Design review: a nanobody against an exosome protein from Candidatus Methanosuratincola

This site on the exosome protein asks a binder to cover exposed hydrophobic side chains while accommodating both kinds of charge. Its strands present isoleucine, valine and phenylalanine beside arginine and lysine, and the neighbouring loops carry aspartates. The structures and binding effects described here may be plausible, but all are computed rather than measured.

Target sequence: MISKVSMSLICHATEDPRKVEQALLNLLPEGMRGSAQIKYTIARGHHGNEIRVASLEEEGTRAKDAVDYMTKLLPPGDLLRLRDEIDRFFDSRSALFIRFEKQKAYAGSLRLSESDDIIRVKISLQLRKGEDTKSRLLEILSLA

Starting nanobody: EVQLVESGGGLVQAGGSLRLSCVASGIDLRDDLLAWYRQPPGNERDWVATIVGDERYYADSVKGRFTVSRDNAKNTLYLQMNSLEPEDTATYYCWDFDRKIWGQGTLVTVSS

Predicted starting complex, target first:
């Protein structure tokens, strides 16, 4: 069962924050975007040298709906890659870590990323006793 | 229990080098967005360096002297500090942006 979805990206100093926020919102079903809360964490050195991390978290039913939506947005080739390489995308503590192309998300599409300018998505599971994490992830992603 | 534990601090003369380690337990660091911060005596915490994927970002005051890296097999974040200056004296902290946890800090003192 999906318990939480966390989405984050770096907002570079030269980027329009509104576009960065839209890239995050585009990972959510349209009906959920108005109530989504984007938060910034600012990493700041002396004299204004800084990076900003924009993040958005959803829990419970909203997290499940967000993951279902993202699965529908991914092209079949990316879904197959996620299935075939699932061991690269999860950690031993029942979380799936996925990287998406930031600029594609801003434009309204979703692609798994091999670049460095990404949206980082963490999908947290709550497993029942005896459940296999890998099999459960495949079911949730409709890949089993 | 989730913890980040820094080590490798100490007293070093100006021009010297140190390597700091931040070992995670209770979690896998994997592809987390990770950072080093430092807090000079009597001052606020300052950002030093961030690593995400293959991207590394540095505060201007440490560029060219410090290198951030990570070894996922050891679940460890590193900060290699070269050409140390007295103004680098601080308690150094690791931070995980995704999990919002701090380490406990390791003191670096750079003497003239």
């Amino acid at each position: 069962m999906i318990s939480k979805v966390s989405m984050s990206l770096i907002c570079h100093a030269t980027e329009d924050p509104r576009k960065v926020e839209q890239a995050l919102l585009n990972l959510l079903p349209e009906g959920m975007r108005g109530s989504a809360q984007i938060k910034y964490t600012i990493a700041r050195g002396h004299h204004g040298n800084e990076i900003r991390v924009a993040s958005l978290e959803e829990e419970g039913t909203r997290a499940k709906d967000a993951v279902d939506y993202m699965t529908k947005l991914l092209p079949p080739g990316d879904l197959l890659r996620l299935r075939d390489e699932i061991d690269r995308f999860f950690d031993s503590r029942s979380a799936l870590f996925i990287r998406f192309e930031k600029q594609k998300a801003y434009a309204g599409s979703l692609r798994l990323s091999e670049s460095d300018d990404i949206i980082r998505v963490k999908i947290s599971l709550q497993l029942r006793k005896g459940e296999d994490t890998k099999s459960r992830l495949l079911e949730i992603l409709s890949l089993a | 229990e989730v913890q980040l534990v820094e080590s490798g601090g100490g007293l070093v003369q100006a021009g010297g080098s140190l390597r700091l380690s931040c070992v995670a337990s209770g979690i896998d660091l994997r592809d987390d967005l990770l950072a080093w911060y430092r807090q000079p005596p009597g001052n606020e915490r300052d950002w030093v360096a961030t690593i995400v994927g293959d991207e590394r970002y540095y505060a201007d005051s440490v560029k060219g002297r410090f290198t951030v890296s990570r070894d996922n097999a050891k679940n460890t974040l590193y900060l290699q500090m070269n050409s140390l200056e007295p103004e680098d004296t601080a308690t150094y902290y690791c931070w995980d942006f995704d999990r919002k946890i701090w380490g406990q800090g390791t003191l670096v003192t750079v003497s003239s």

Numbering is sequential along each chain, with no antibody scheme. Each round edits the reference, the best nanobody so far. Both chains begin with an F97 and an R99, so target residues are marked throughout.

Round 1 makes D31E and D32L in CDR1 and V52I in CDR2. The D31 backbone hydrogen-bonds to target R120, D32 grazes that arginine, and V52 rests against target I10 and R120. In prediction, this mutant looks like a step backward. It has no reliable modelled placement, so the cause is unclear, though isoleucine may crowd a space suited to valine.

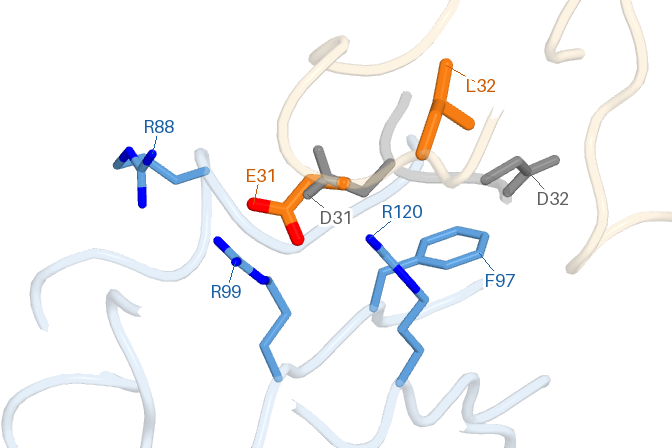
D31E and D32L near target F97, R99 and R120, with old side chains gray, new ones orange and target residues blue. The close-ups each come from a single predicted structure, whose polar contacts are dashed; the text goes by what most predictions agree on, which may be fewer bonds.

Round 2 combines D28Y, V52W and A59R. D28 lies near the like-charged target D91, V52 meets target I10 and R120, and A59 brushes target N49. Against the reference, predicted binding is weaker. The complex is again uncertain, but another setback with a larger residue at binder position 52 suggests limited room there.

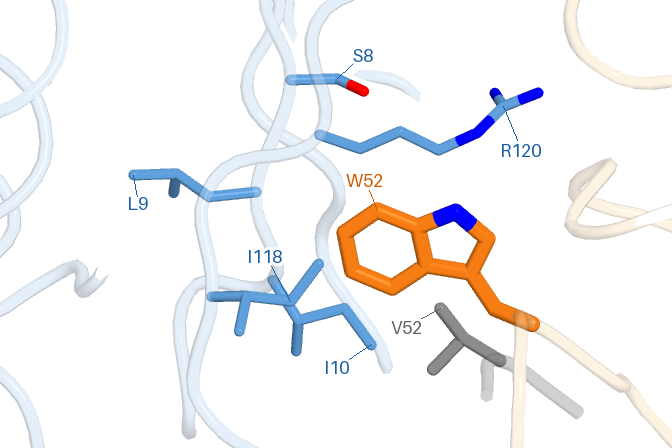
V52W beside target I10, I118 and R120.

Round 3 tries D28N, G53A and R99Y. D28 faces target D91 and binder R99 faces target K122, both like-charge pairings, while G53 grazes target R99. For binding to the target, the set is predicted to be beneficial, and it becomes the reference. N28 now lies against target D91, while A53 and Y99 make only glancing contacts. Relief of repulsion is the likely reason, although no edit is isolated.

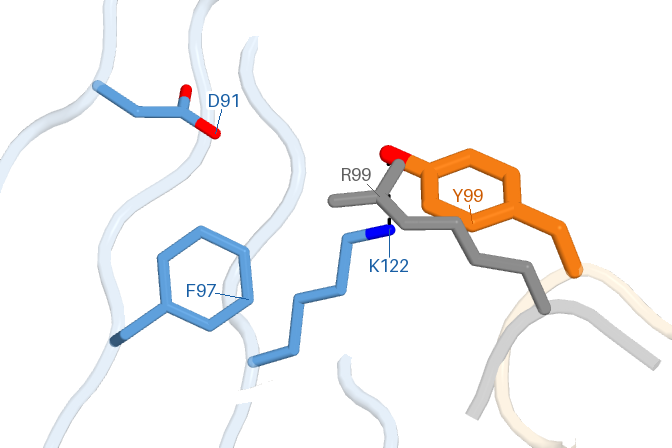
R99Y with target D91, F97 and K122.

Round 4 pairs R30N with D98N. R30 hydrogen-bonds to the backbone of target R88 and F90, and D98, in CDR3, forms a salt bridge with target R120. Predicted binding goes down sharply. No dependable structure emerges, but asparagine lacks the charge that the salt bridge needs, which could explain the loss.

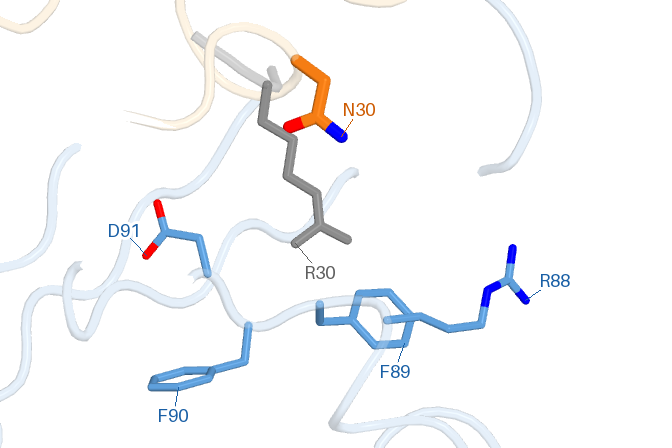
R30N, laid onto the earlier design's pose, near target R88 and F90.

Round 5 makes T50F and E55Y in CDR2. T50 contacts target I51, while E55 lies against target D116, despite their shared charge, and hydrogen-bonds to the target D117 backbone. Under these edits, modelled binding is far worse. The new contacts cannot be trusted, though a ring may be too large to replace a closely packed threonine.

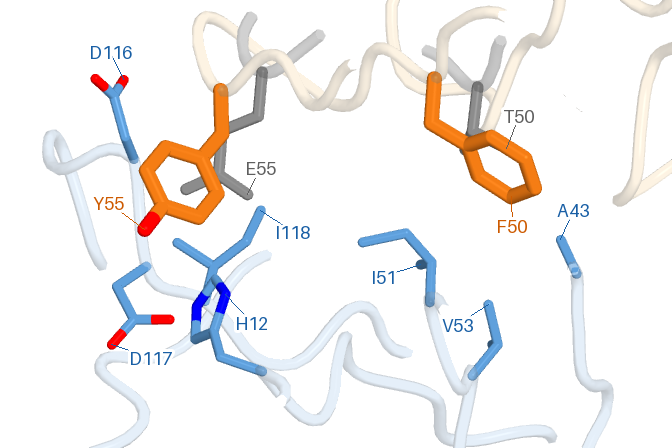
E55Y and T50F with target I51, D116 and D117.

Round 6 makes F97V and Y99F in CDR3. Binder F97 covers target T41, V53 and S55, and Y99 just reaches target K122. This mutant looks like a long step backward in prediction. Its placement is unresolved. Since Y99F removes only a hydroxyl from a lightly engaged residue, suspicion falls on valine, which covers much less strand surface than phenylalanine.

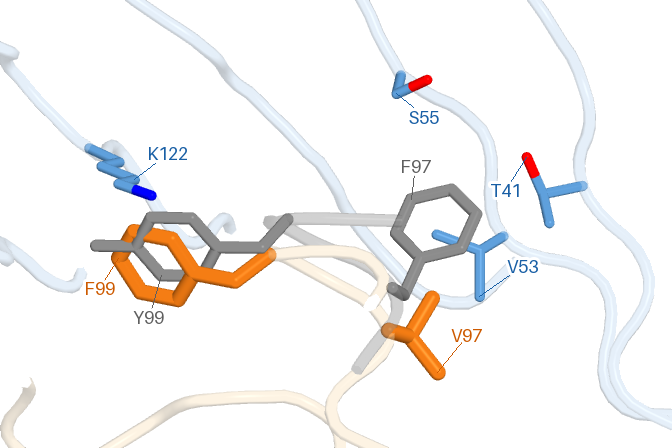
Y99F and F97V with target T41, V53, S55 and K122.

Round 7 combines R30A, D54Y and A59H. R30 bonds to the target backbone at R88 and F90, D54 sits near target D116, and A59 skims target G45 and N49. Compared with the reference, computed binding is much weaker. Removing an acid near another acid might seem helpful, but without a credible complex its effect cannot be separated from the others.

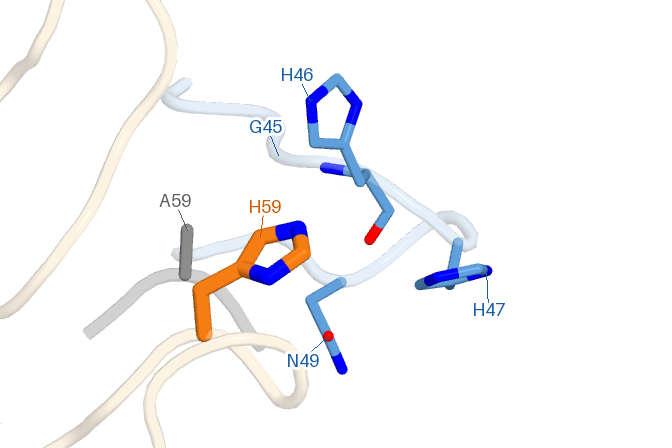
A59H near target G45, H46 and N49.

Round 8 pairs R30D with F97L, replacing the arginine bonded to target R88 and F90 and the ring over target T41, V53 and S55. For predicted binding, the pair is very harmful. No clear binding mode results. Leucine is hydrophobic but may substitute poorly for a flat ring, and aspartate cannot donate the hydrogen bonds that arginine does.

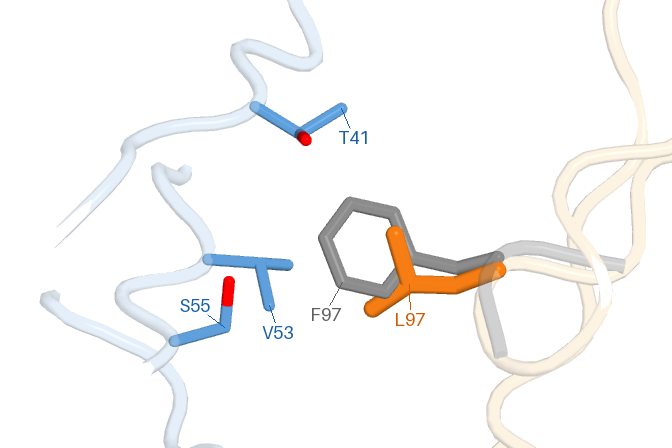
F97L with target T41, V53 and S55.

Round 9 tries G26R, N28P and Y99R. The G26 backbone bonds to target R93, N28 contacts target D91, and Y99 grazes target K122. Modelled binding goes down. R26 keeps the backbone bond but puts positive charge beside target R93, P28 rests on target D91 and R93, and binder R99 again faces target K122. Repulsion is a reasonable inference, consistent with round 3, although proline could contribute.

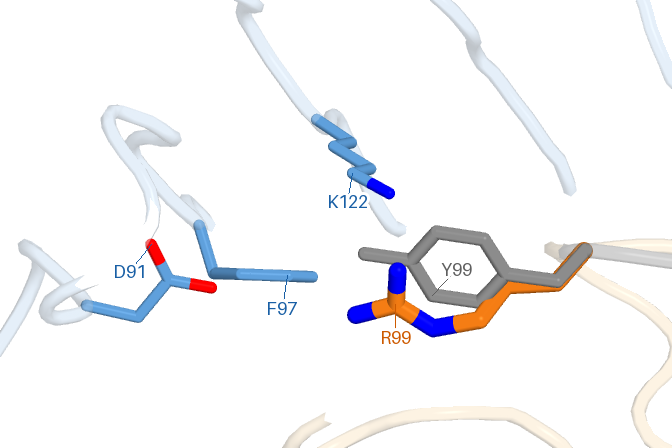
Y99R with target D91, F97 and K122.

Round 10 combines T50F, D54R and D98E. T50 touches target I51, D54 neighbours target D116, and D98 pairs with target R120. Under this combination, binding is expected to be far worse. The geometry is undetermined. Glutamate preserves the charge, so the salt bridge may depend on length, but T50F also features in round 5 and D54R remains a suspect.

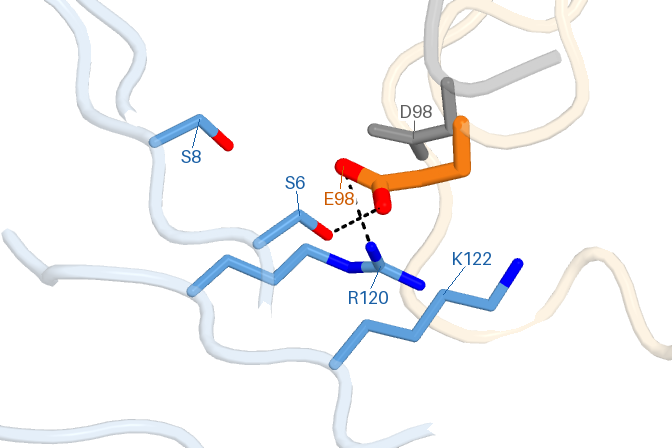
D98E near target S8, R120 and K122.

Round 11 makes G26V, R30Q and Y57F. G26 bonds to target R93, R30 to the backbone of target R88 and F90, and Y57, in CDR2, lies across target I10, H12 and I51. The prediction looks like a wash, and the reference stays. F57 keeps the ring contacts, V26 and Q30 lose the hydrogen bonds, and binder A53 settles against target I118. Those bonds are apparently dispensable, or offset by the new packing.

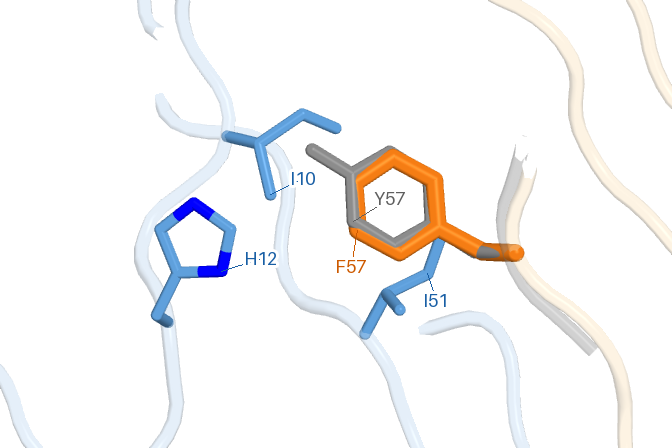
Y57F with target I10, H12 and I51.

Round 12 pairs F97N with D98W, changing both the ring over target T41, V53 and S55 and the acid paired with target R120. Against the reference, predicted binding is much weaker. There is no trustworthy structure to inspect, but giving up hydrophobic cover and a salt bridge together is a plausible cause.

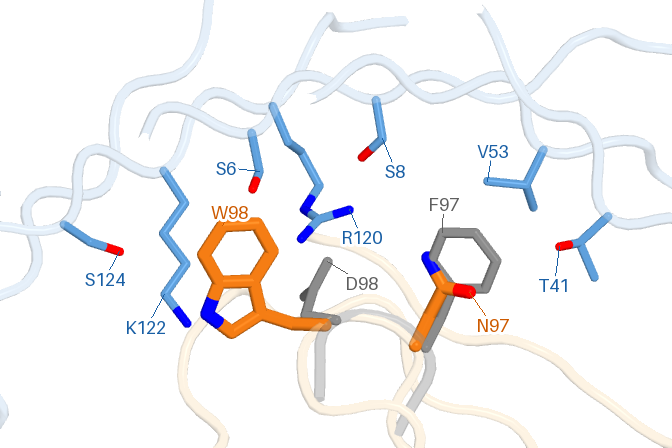
D98W and F97N, laid onto the earlier design's pose, near target T41, V53 and R120.

Round 13 makes L29V and D31L in CDR1. L29 has no steady target contact, while D31 forms a salt bridge with target R99 and a backbone hydrogen bond to target R120. For predicted binding, the pair is highly beneficial, and both edits are carried forward. L31 keeps the backbone bond and nestles against target F89, F90, D91 and F97. Elsewhere, binder G26, V52 and K100 lose interactions with target R93, I10 and E57, respectively. Burying leucine among aromatic rings probably outweighs these losses and the salt bridge, though V29, still out of contact, might help shape the loop.

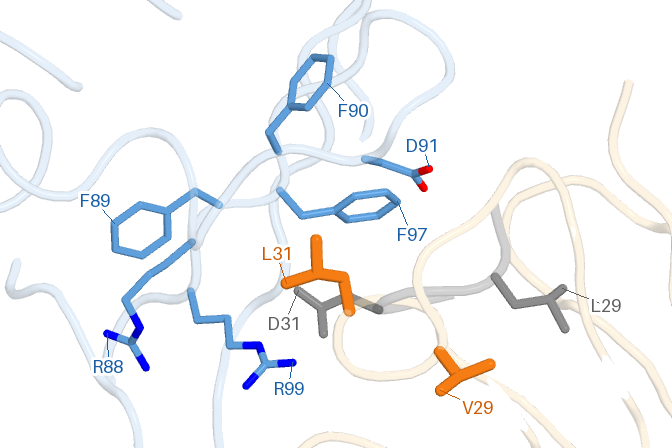
D31L and L29V with target F89, F90, F97 and R99.

Round 14 pairs R30Y with D98Q. R30 now hydrogen-bonds with target R88 and R99 while close to their positive charges, and D98 touches target F97 and pairs with target R120. Computed binding drops steeply. The variant cannot be placed with confidence, but as in round 4, a neutral amide probably fails to replace the acid.

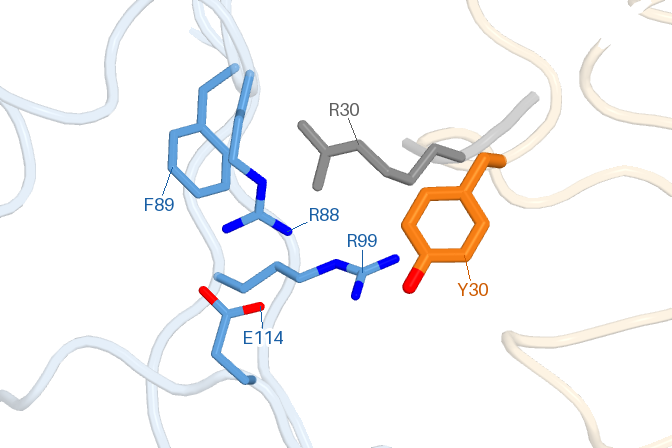
R30Y near target R88, F89, R99 and E114.

Round 15 tries G26S, D32N and E55A. G26 grazes target D91 and S92, D32 sits near target D91, and E55 contacts target D116 and D117. Under these edits, predicted binding is essentially unaffected, and none is kept. S26 meets target R93, N32 meets target F97, and A55 still touches target D116. Reduced repulsion may balance the lost contacts, which include the bond from binder D60 to target N49.

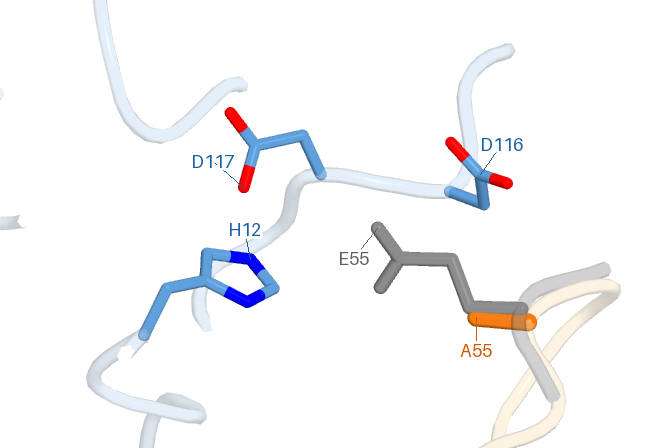
E55A with target H12, D116 and D117.

Round 16 combines G26L, D54R and K100Y. G26 lightly touches target D91 and S92, D54 neighbours target D116, and K100, in CDR3, has no steady partner. As modelled, this mutant looks like a major step backward. No convincing complex explains why, but offering target D116 an opposite charge again brings no evident reward.

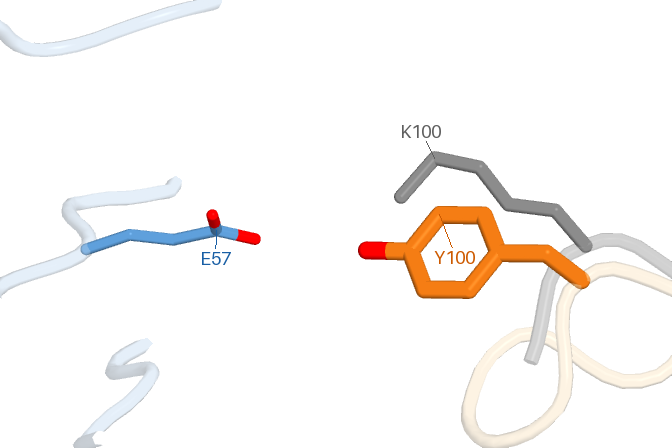
K100Y, laid onto the earlier design's pose, near target E57.

Round 17 makes D54W and Y99W. D54 is near target D116, while Y99 now hydrogen-bonds to target D91 and lies against target K122. Compared with the reference, expected binding is much weaker. W54 contacts target D116, W99 keeps target K122 but loses target D91, and binder R30 loses its backbone bond to target R99. The bulky rings may displace the loops, and either edit could be responsible.

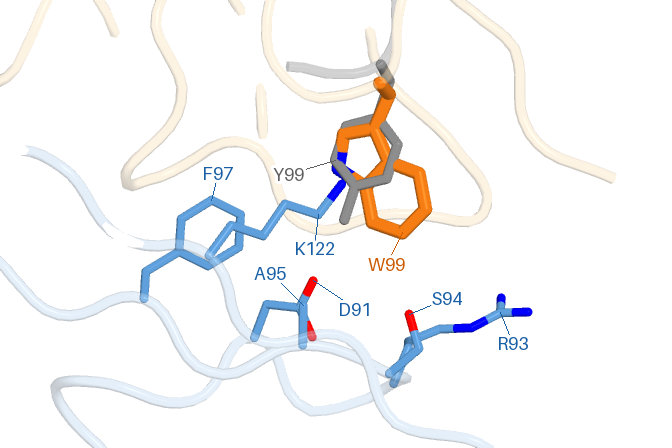
Y99W with target D91, R93, F97 and K122.

Round 18 combines R30W, D32H and R56T. R30 bonds with target R88 and R99 despite their like charge, D32 sits near target D91, and R56, in CDR2, has no steady contact. For binding to the target, the set is predicted to be beneficial, and it becomes the reference. W30 keeps the backbone bond to target R99, while H32 hydrogen-bonds to target D91 and rests against target F97. Binder V2 and F97 gain contacts with target R93 and S8, respectively, though others lapse, including binder L31 with target F90. Removing repulsion while adding a hydrogen bond probably helps, but the credit belongs to the set.

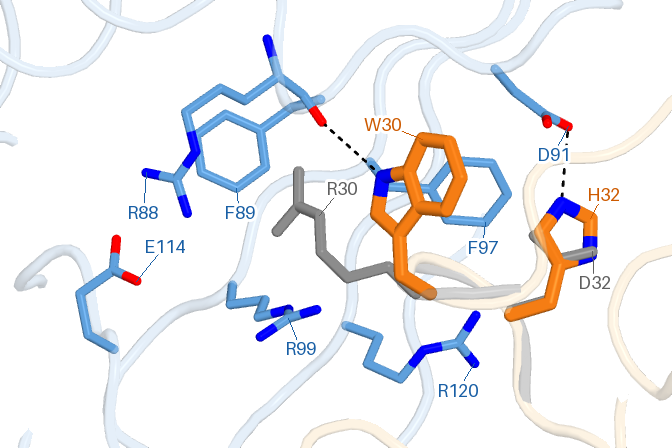
R30W and D32H with target R88, D91, F97 and R99.

The best design overall comes from round 18 and is predicted to bind far better than the start. It carries D28N, L29V, R30W, D31L, D32H, G53A, R56T and R99Y.

Final nanobody: EVQLVESGGGLVQAGGSLRLSCVASGINVWLHLLAWYRQPPGNERDWVATIVADETYYADSVKGRFTVSRDNAKNTLYLQMNSLEPEDTATYYCWDFDYKIWGQGTLVTVSS

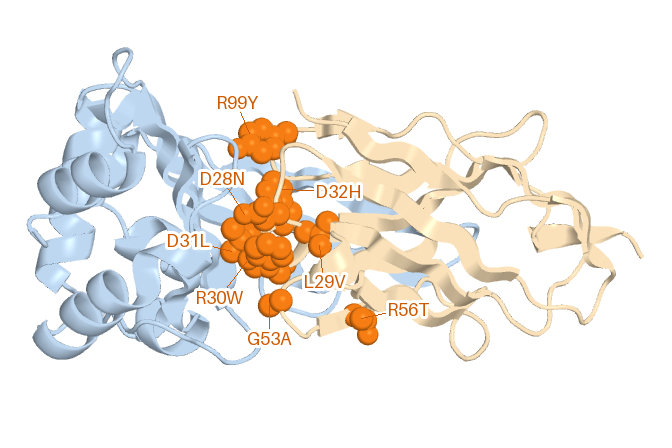
The final complex, with the target pale blue, the binder pale orange and side chains that differ from the start as orange spheres.

The predictions favor a binder with leucine at position 31 against target F89 and F97, phenylalanine at 97 over target T41 and V53, and aspartate at 98 paired with target R120. Around these, they favor avoiding like charges, with binder N28 and H32 beside target D91, W30 near target R99, and Y99 beside target K122. Compact side chains at binder positions 50 and 52 and a ring at 57 cover target I10 and I51. The binder's framework W47 also lies on target A43, R44 and I51, though no round tests it.

The predictions argue against shrinking binder F97, replacing D98, enlarging T50 or V52, or putting arginine at 26 and 99. Binder D54 is the exception to the charge pattern: it neighbours target D116, yet every variant with a large residue there fares far worse. All these preferences are inferred from combined edits, so each remains provisional.